The target is a DinB-like domain-containing protein from Verrucomicrobiales.

Target sequence: MTPLIDANLSYLAQAERLLELLDDGAFTRSAAGFYHSTIGGHLRHCLDHYDSFITGLPDGKVDYDARMRLPELESQTASALVKTSEIREGLQQVTRDALPGTLQVKMDCGFRENDWQPSSPGRELQFLVSHTVHHFAMIGGICRELGIELEDGFGIAPSTLRHRSALSA

Starting minibinder: SDLDDDDDDDDDDDSSSGGGGSREARRRRRRERRREKRRLLALDIVRRRHGHPENFSPSPRRVFERLLARLAAVRRRLR

Co-folded model of the target and the binder:
Amino acid sequence: MTPLIDANLSYLAQAERLLELLDDGAFTRSAAGFYHSTIGGHLRHCLDHYDSFITGLPDGKVDYDARMRLPELESQTASALVKTSEIREGLQQVTRDALPGTLQVKMDCGFRENDWQPSSPGRELQFLVSHTVHHFAMIGGICRELGIELEDGFGIAPSTLRHRSALSA
Amino acid sequence: SDLDDDDDDDDDDDSSSGGGGSREARRRRRRERRREKRRLLALDIVRRRHGHPENFSPSPRRVFERLLARLAAVRRRLR
Repeated sequence: MTPLIDANLSYLAQAERLLELLDDGAFTRSAAGFYHSTIGGHLRHCLDHYDSFITGLPDGKVDYDARMRLPELESQTASALVKTSEIREGLQQVTRDALPGTLQVKMDCGFRENDWQPSSPGRELQFLVSHTVHHFAMIGGICRELGIELEDGFGIAPSTLRHRSALSA
Repeated sequence: SDLDDDDDDDDDDDSSSGGGGSREARRRRRRERRREKRRLLALDIVRRRHGHPENFSPSPRRVFERLLARLAAVRRRLR
């Protein structure tokens, strides 16, 4: 459990560092090579999923389809920064809490009729890593198209980052 | 659009022979000012949502303190 939470926290720390340097114009600029998606849209999507996980965890029911999709989270870097910091705090609290052994999860798979599926906190944290890696790859591509410099290792798997750090020490 | 142009270091009229070190120092300082601006705006958002910090519940208080700590680090680098 803790290594999975640390992996997700690592991505959120990368997001905070990126958000400190982007203005709202860059955050919301459409990238033609990415079907007019934006850095803000991809990040808000990730933040919504983490928020659904954290808020659903106490009741053992995580509904990813009930995301709030707040427009300021994809249009204002300061709003996204606050939300990212709130999610980091929420995930850190998960390490301190007694967790349910199982979850029920709902997520749209392309049809209107979704059903609850059995899962676990650990499985959902694995999903959140994979989901976030996908969107961070898109953010990286948009940044390259827009000429925005990214930190080394942005979107790279946390185990790879730990390995690199161990070799540097 | 209302763009903040602080991230375009190539628009500096540093013609110079003054060297890469001075230009790099100016770029670093501009990045720190952007970090400061974002942190100040984020702190304002937390205050608007949760009121006075002396009255925060524990979770908003920890978020506020994290944002303040990072702002302090940025300001040390700017001094």

Every structure and outcome here is a model's prediction, and none has been checked by experiment.

R39F, in the binder's first helix, is worth a look, because it is predicted to leave binding about where it was. The arginine lies against the target's E20 and L81 and forms a salt bridge with E20. Phenylalanine keeps the close contact but cannot pair charges, and the binder's R35 also loses its bridge to E20. Meanwhile the binder's R38 gains hydrogen bonds to the target backbone and its R66 pairs with the target's E16, which may compensate. The starting design remains the incumbent.

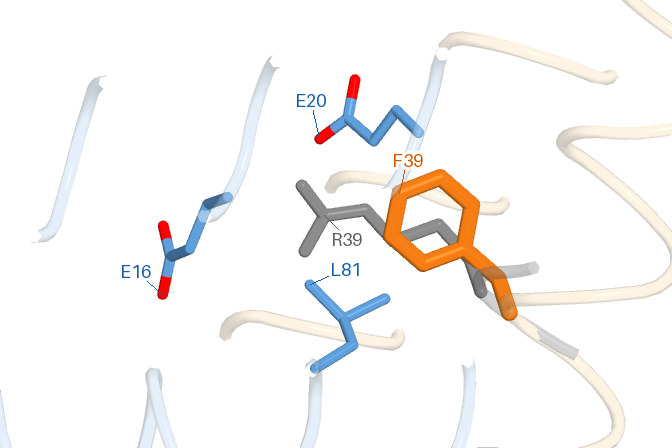
R39F beside the target's E16, E20 and L81, with the old side chain in gray, the new one in orange and target residues in blue. In every panel, a dashed line is a polar contact in that particular model; only those that persist from model to model count as bonds in the text.

Between the incumbent and the R38K mutant, changed one position earlier, the better predicted binder is the mutant. Arginine rests against the target's E20 and D23 and hydrogen bonds to T77 and the backbone of L22. Lysine keeps those bonds, adds one to the backbone of L19, and trades the D23 contact for packing against T77 and A78. Its compact amino group probably fits among these oxygen atoms better than arginine's broad, flat tip. R38K is carried forward.

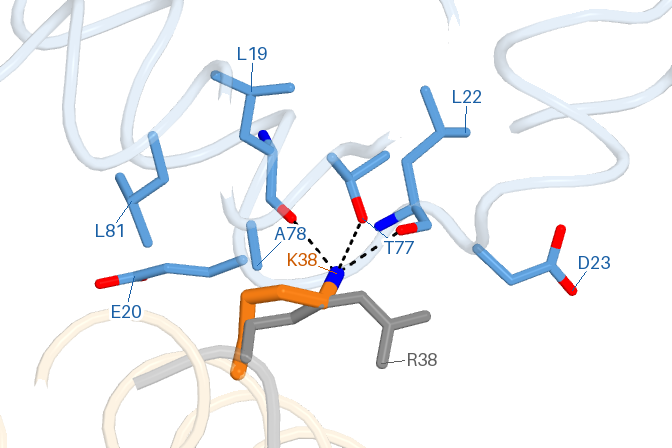
R38K with the target's L19, E20, L22, D23, T77 and A78.

If the binder acquires S16D, in the long loop before its first helix, the complex is expected to be less stable. Neither serine nor aspartate makes lasting contact with the target, so the contacts don't explain the loss. The mutation is dropped.

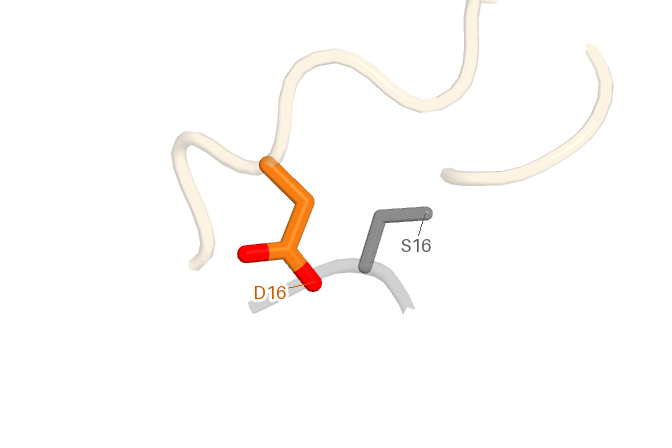
S16D, with the old binder laid onto the new pose and no target residue near enough to draw.

The computed effect of R35F, in the first helix, is strongly negative. Both side chains lie against the target's E20 and L21, but only arginine forms a salt bridge with E20. The binder's K38 also loses its packing against E20, and its R39 loses a bridge to the target's E16. Those changes suggest that a bulky, rigid ring here disturbs its neighbours. The incumbent stays.

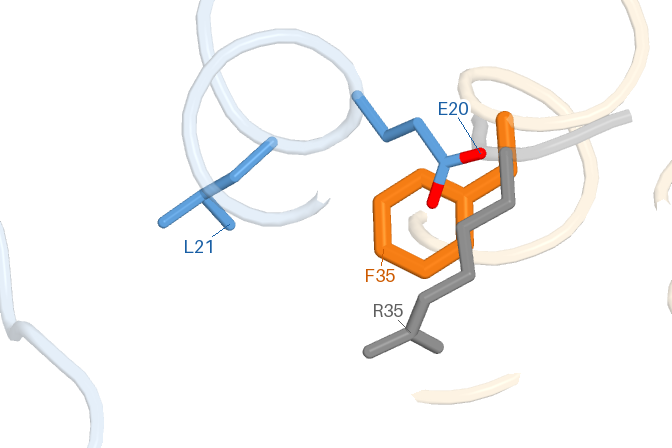
R35F next to the target's E20 and L21.

R62L, in the binder's second helix, appears to impair predicted binding. Arginine leans on the target's E89 and pairs with its charge, though it also sits near the target's positive R96. Leucine keeps the contact and removes that repulsion, but gives up the salt bridge, and the binder's R39 again parts from the target's E16. The attraction to E89 seems to be worth more than the repulsion costs, and R62 is retained.

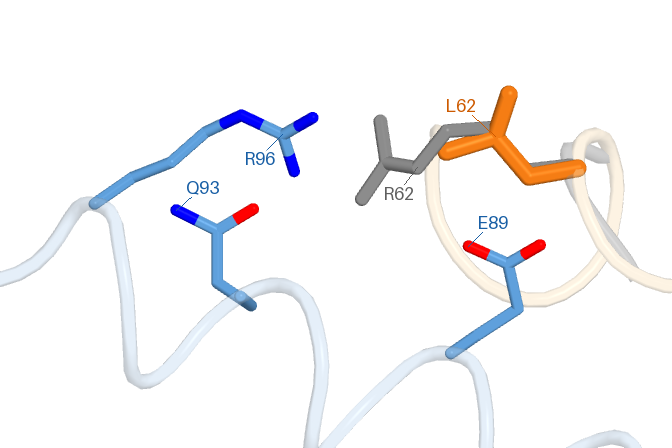
R62L with the target's E89, Q93 and R96.

R49I, late in the first helix, deserves a look, because it sharply weakens predicted binding. In the incumbent, R49 only grazes the target's E72, V82 and E86, yet with isoleucine the model cannot place the binder reliably. A long, positive side chain may suit these acidic surroundings more than its light contacts imply, but the uncertain structure can't confirm that. The mutant is set aside.

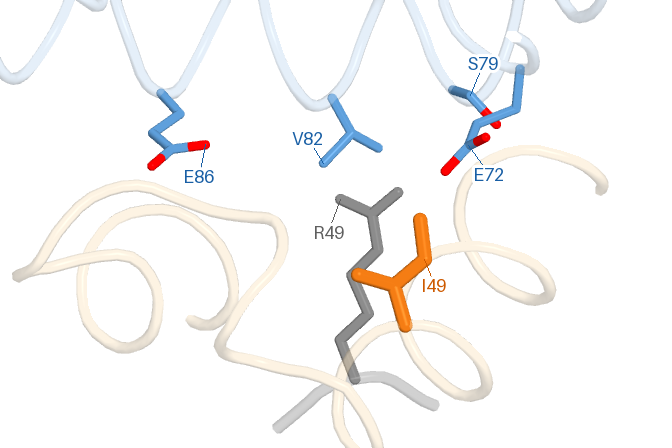
R49I near the target's E72, S79, V82 and E86.

Set the incumbent against the R35A mutant, and neither is the better predicted binder. Alanine still touches the target's E20 but gives up the salt bridge and the contact with L21. This sharpens the lesson of R35F: since the bridge can go at little cost, phenylalanine's trouble more likely comes from its size and shape. With nothing gained, the incumbent keeps R35.

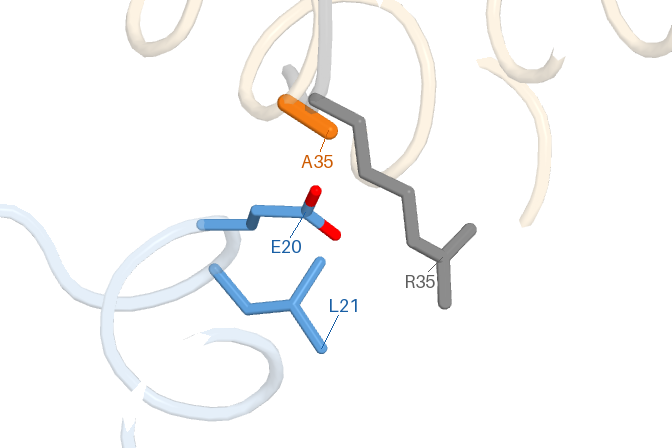
R35A next to the target's E20 and L21.

Give the binder V63I, in its second helix, and the modelled complex becomes much less stable. Valine sits against S85, E86 and E89 on a target helix, and isoleucine touches the same residues. The losses turn up on the binder's first helix, where R31 and R35 leave the target's L21 and R39 loses its bridge to E16. One extra carbon in a snug spot may be enough to lever the binder away elsewhere. Valine stays.

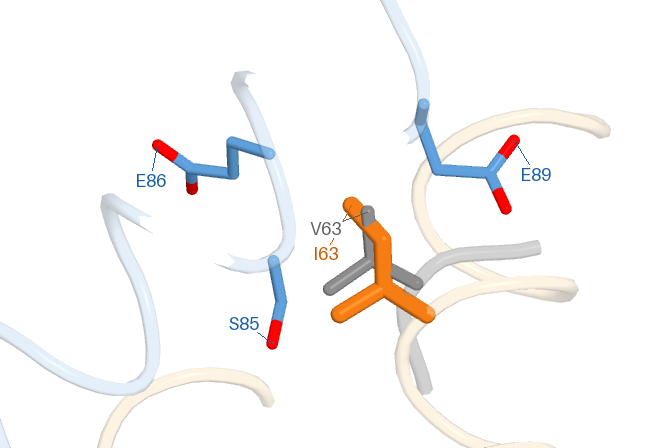
V63I against the target's S85, E86 and E89.

The predicted effect of I45R, in the first helix, is heavily negative. Isoleucine covers the target's A78, S79 and V82, a largely nonpolar stretch of helix. The mutant binds in a different pose, with the arginine hydrogen bonding to T77 and the backbone of L22, partners that K38 has in the incumbent. The original patch presumably has no use for a long, charged side chain, and the new bonds don't make up for leaving it. I45 is kept.

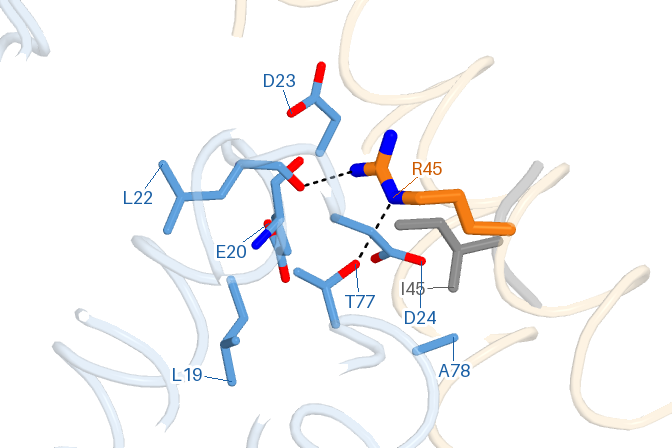
I45R, with the old binder laid onto the new pose, near the target's L19, E20, L22, T77 and A78.

R49K looks set to weaken binding in the model. Lysine forms a salt bridge with the target's E86, which the incumbent's arginine only brushes. Farther back along the helix, however, R31 loses the target's L21, R35 loses its bridge to E20, and K38 no longer rests against E20. Keeping the charge is less damaging than isoleucine was, but a local gain seems unable to offset the losses elsewhere. The incumbent holds.

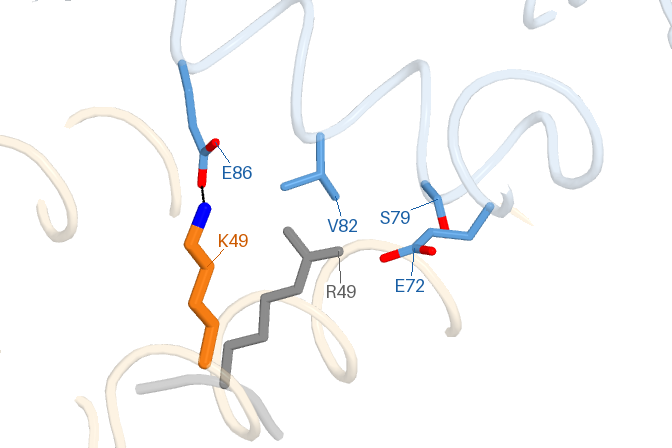
R49K near the target's E72, V82 and E86.

V63R is worth examining, because it severely impairs predicted binding. Arginine might seem a natural partner for the target's E86 and E89, which valine touches, but no trustworthy arrangement of the complex emerges. Taken with V63I, this suggests that position 63 has little room for anything larger than valine, whatever its charge. The mutation is discarded.

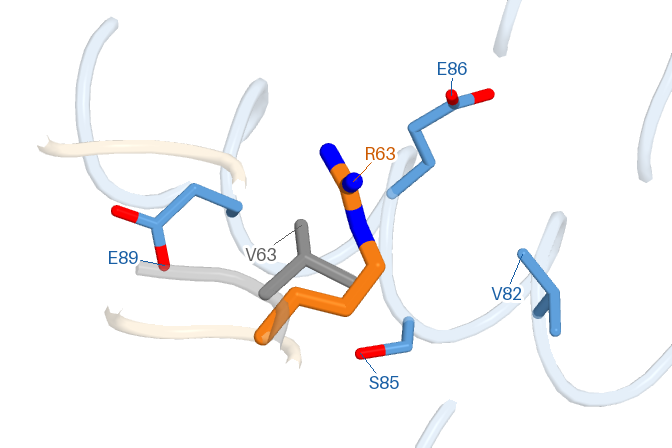
V63R with the target's V82, S85, E86 and E89.

Of the incumbent and the R62G mutant, the incumbent is predicted to bind far better. Glycine loses the salt bridge and hardly reaches the target's E89, and the binder's neighbouring V63 loses E89 too. Leucine at least preserved the packing here, which may be why it cost less. Glycine also tends to destabilize helices. Arginine remains in place.

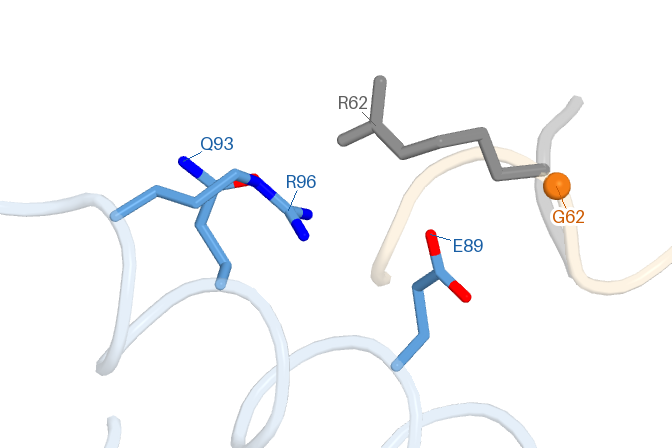
R62G with the target's E89, Q93 and R96.

With V46N in the binder's first helix, the complex is expected to be far less stable. Valine makes a hydrophobic contact with the target's V82, while the asparagine mutant has no dependable predicted pose. A plausible reason is that a polar amide pressed against a valine sheds water without finding a hydrogen bond partner. The incumbent is unchanged.

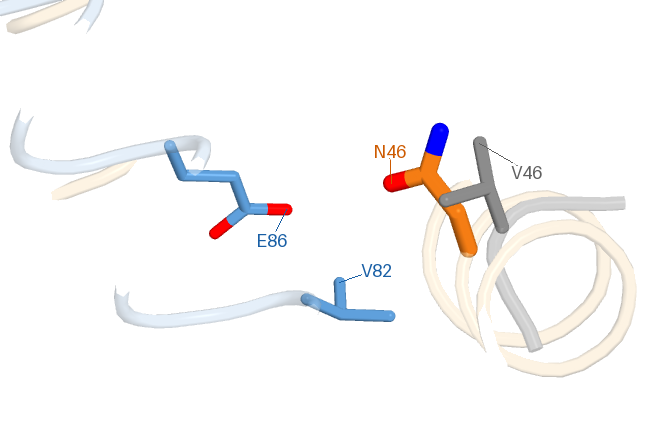
V46N beside the target's V82 and E86.

The modelled effect of H50Y, late in the first helix, is negative. Histidine only skims the target's E86, whereas tyrosine lies against it and forms a hydrogen bond. But the binder's R31 loses the target's L21, and R35 loses both its packing and its salt bridge with E20. As with R49K, a closer hold on E86 seems to come at the expense of the other end of the helix. H50 stays.

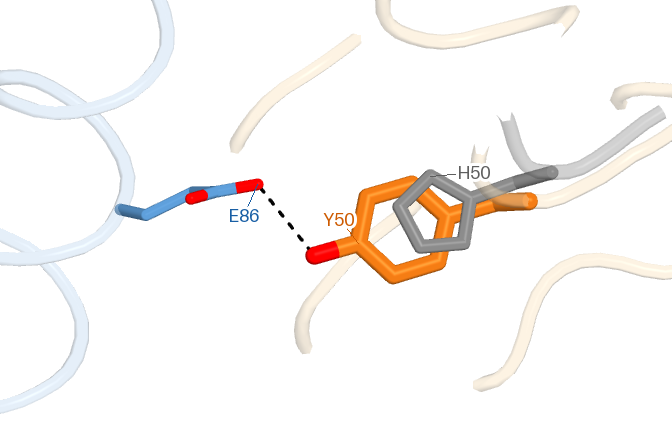
H50Y next to the target's E86.

V46L appears to improve predicted binding. Like valine, leucine rests against the target's V82, but the pose shifts. The binder's R34 gains a hydrogen bond to the backbone of the target's L21, and R66 packs against the target's R88 and pairs with E16. In exchange, R35 loses its bridge to E20, and R39 loses E16 and L81. Leucine keeps the nonpolar character that asparagine lacked, and its longer reach and liking for helices may help the binder settle. The mutant becomes the incumbent.

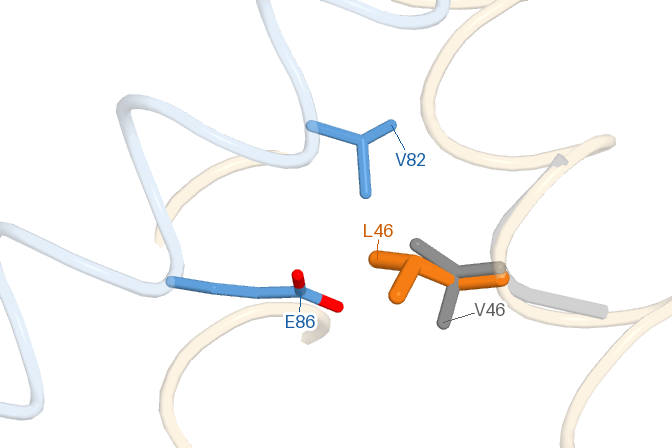
V46L beside the target's V82 and E86.

The best design overall carries R38K and V46L. It is predicted to bind far better than the start, and the model is confident in its interface.

Final minibinder: SDLDDDDDDDDDDDSSSGGGGSREARRRRRRERRREKKRLLALDILRRRHGHPENFSPSPRRVFERLLARLAAVRRRLR

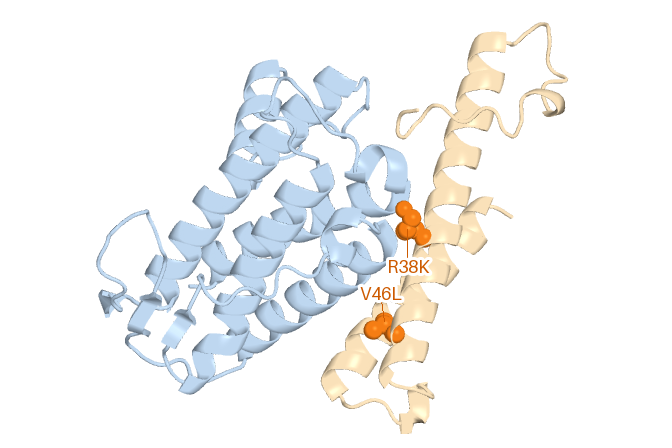
The whole final complex, with the target in pale blue, the binder in pale orange and the side chains that differ from the start as orange spheres.

The predictions favor a binder with a nonpolar centre laid over the target's A78, L81 and V82. Isoleucine at binder position 45 and leucine at 46 serve here, alongside L41 and A42, which were not varied. Position 63 does best with a compact valine against the target's S85, E86 and E89. Around that centre, the predictions favor positive side chains: lysine at 38 to hydrogen bond with the target's T77 and the backbone of L19 and L22, arginine at 62 to pair with E89, and arginine at 49 near E86. Not every salt bridge matters equally, since alanine at 35 and phenylalanine at 39 each give one up with little predicted change.

The changes to avoid, on these predictions, are polar or charged residues at binder positions 45 and 46, larger ones at 63, a bulky ring at 35, and removing the arginine at 49 or 62. Aspartate at 16 is also disfavored, for reasons the contacts don't show. A new bond to the target's E86 is no gain in itself: the predictions favor mutations that suit their own site while leaving the whole binder well seated.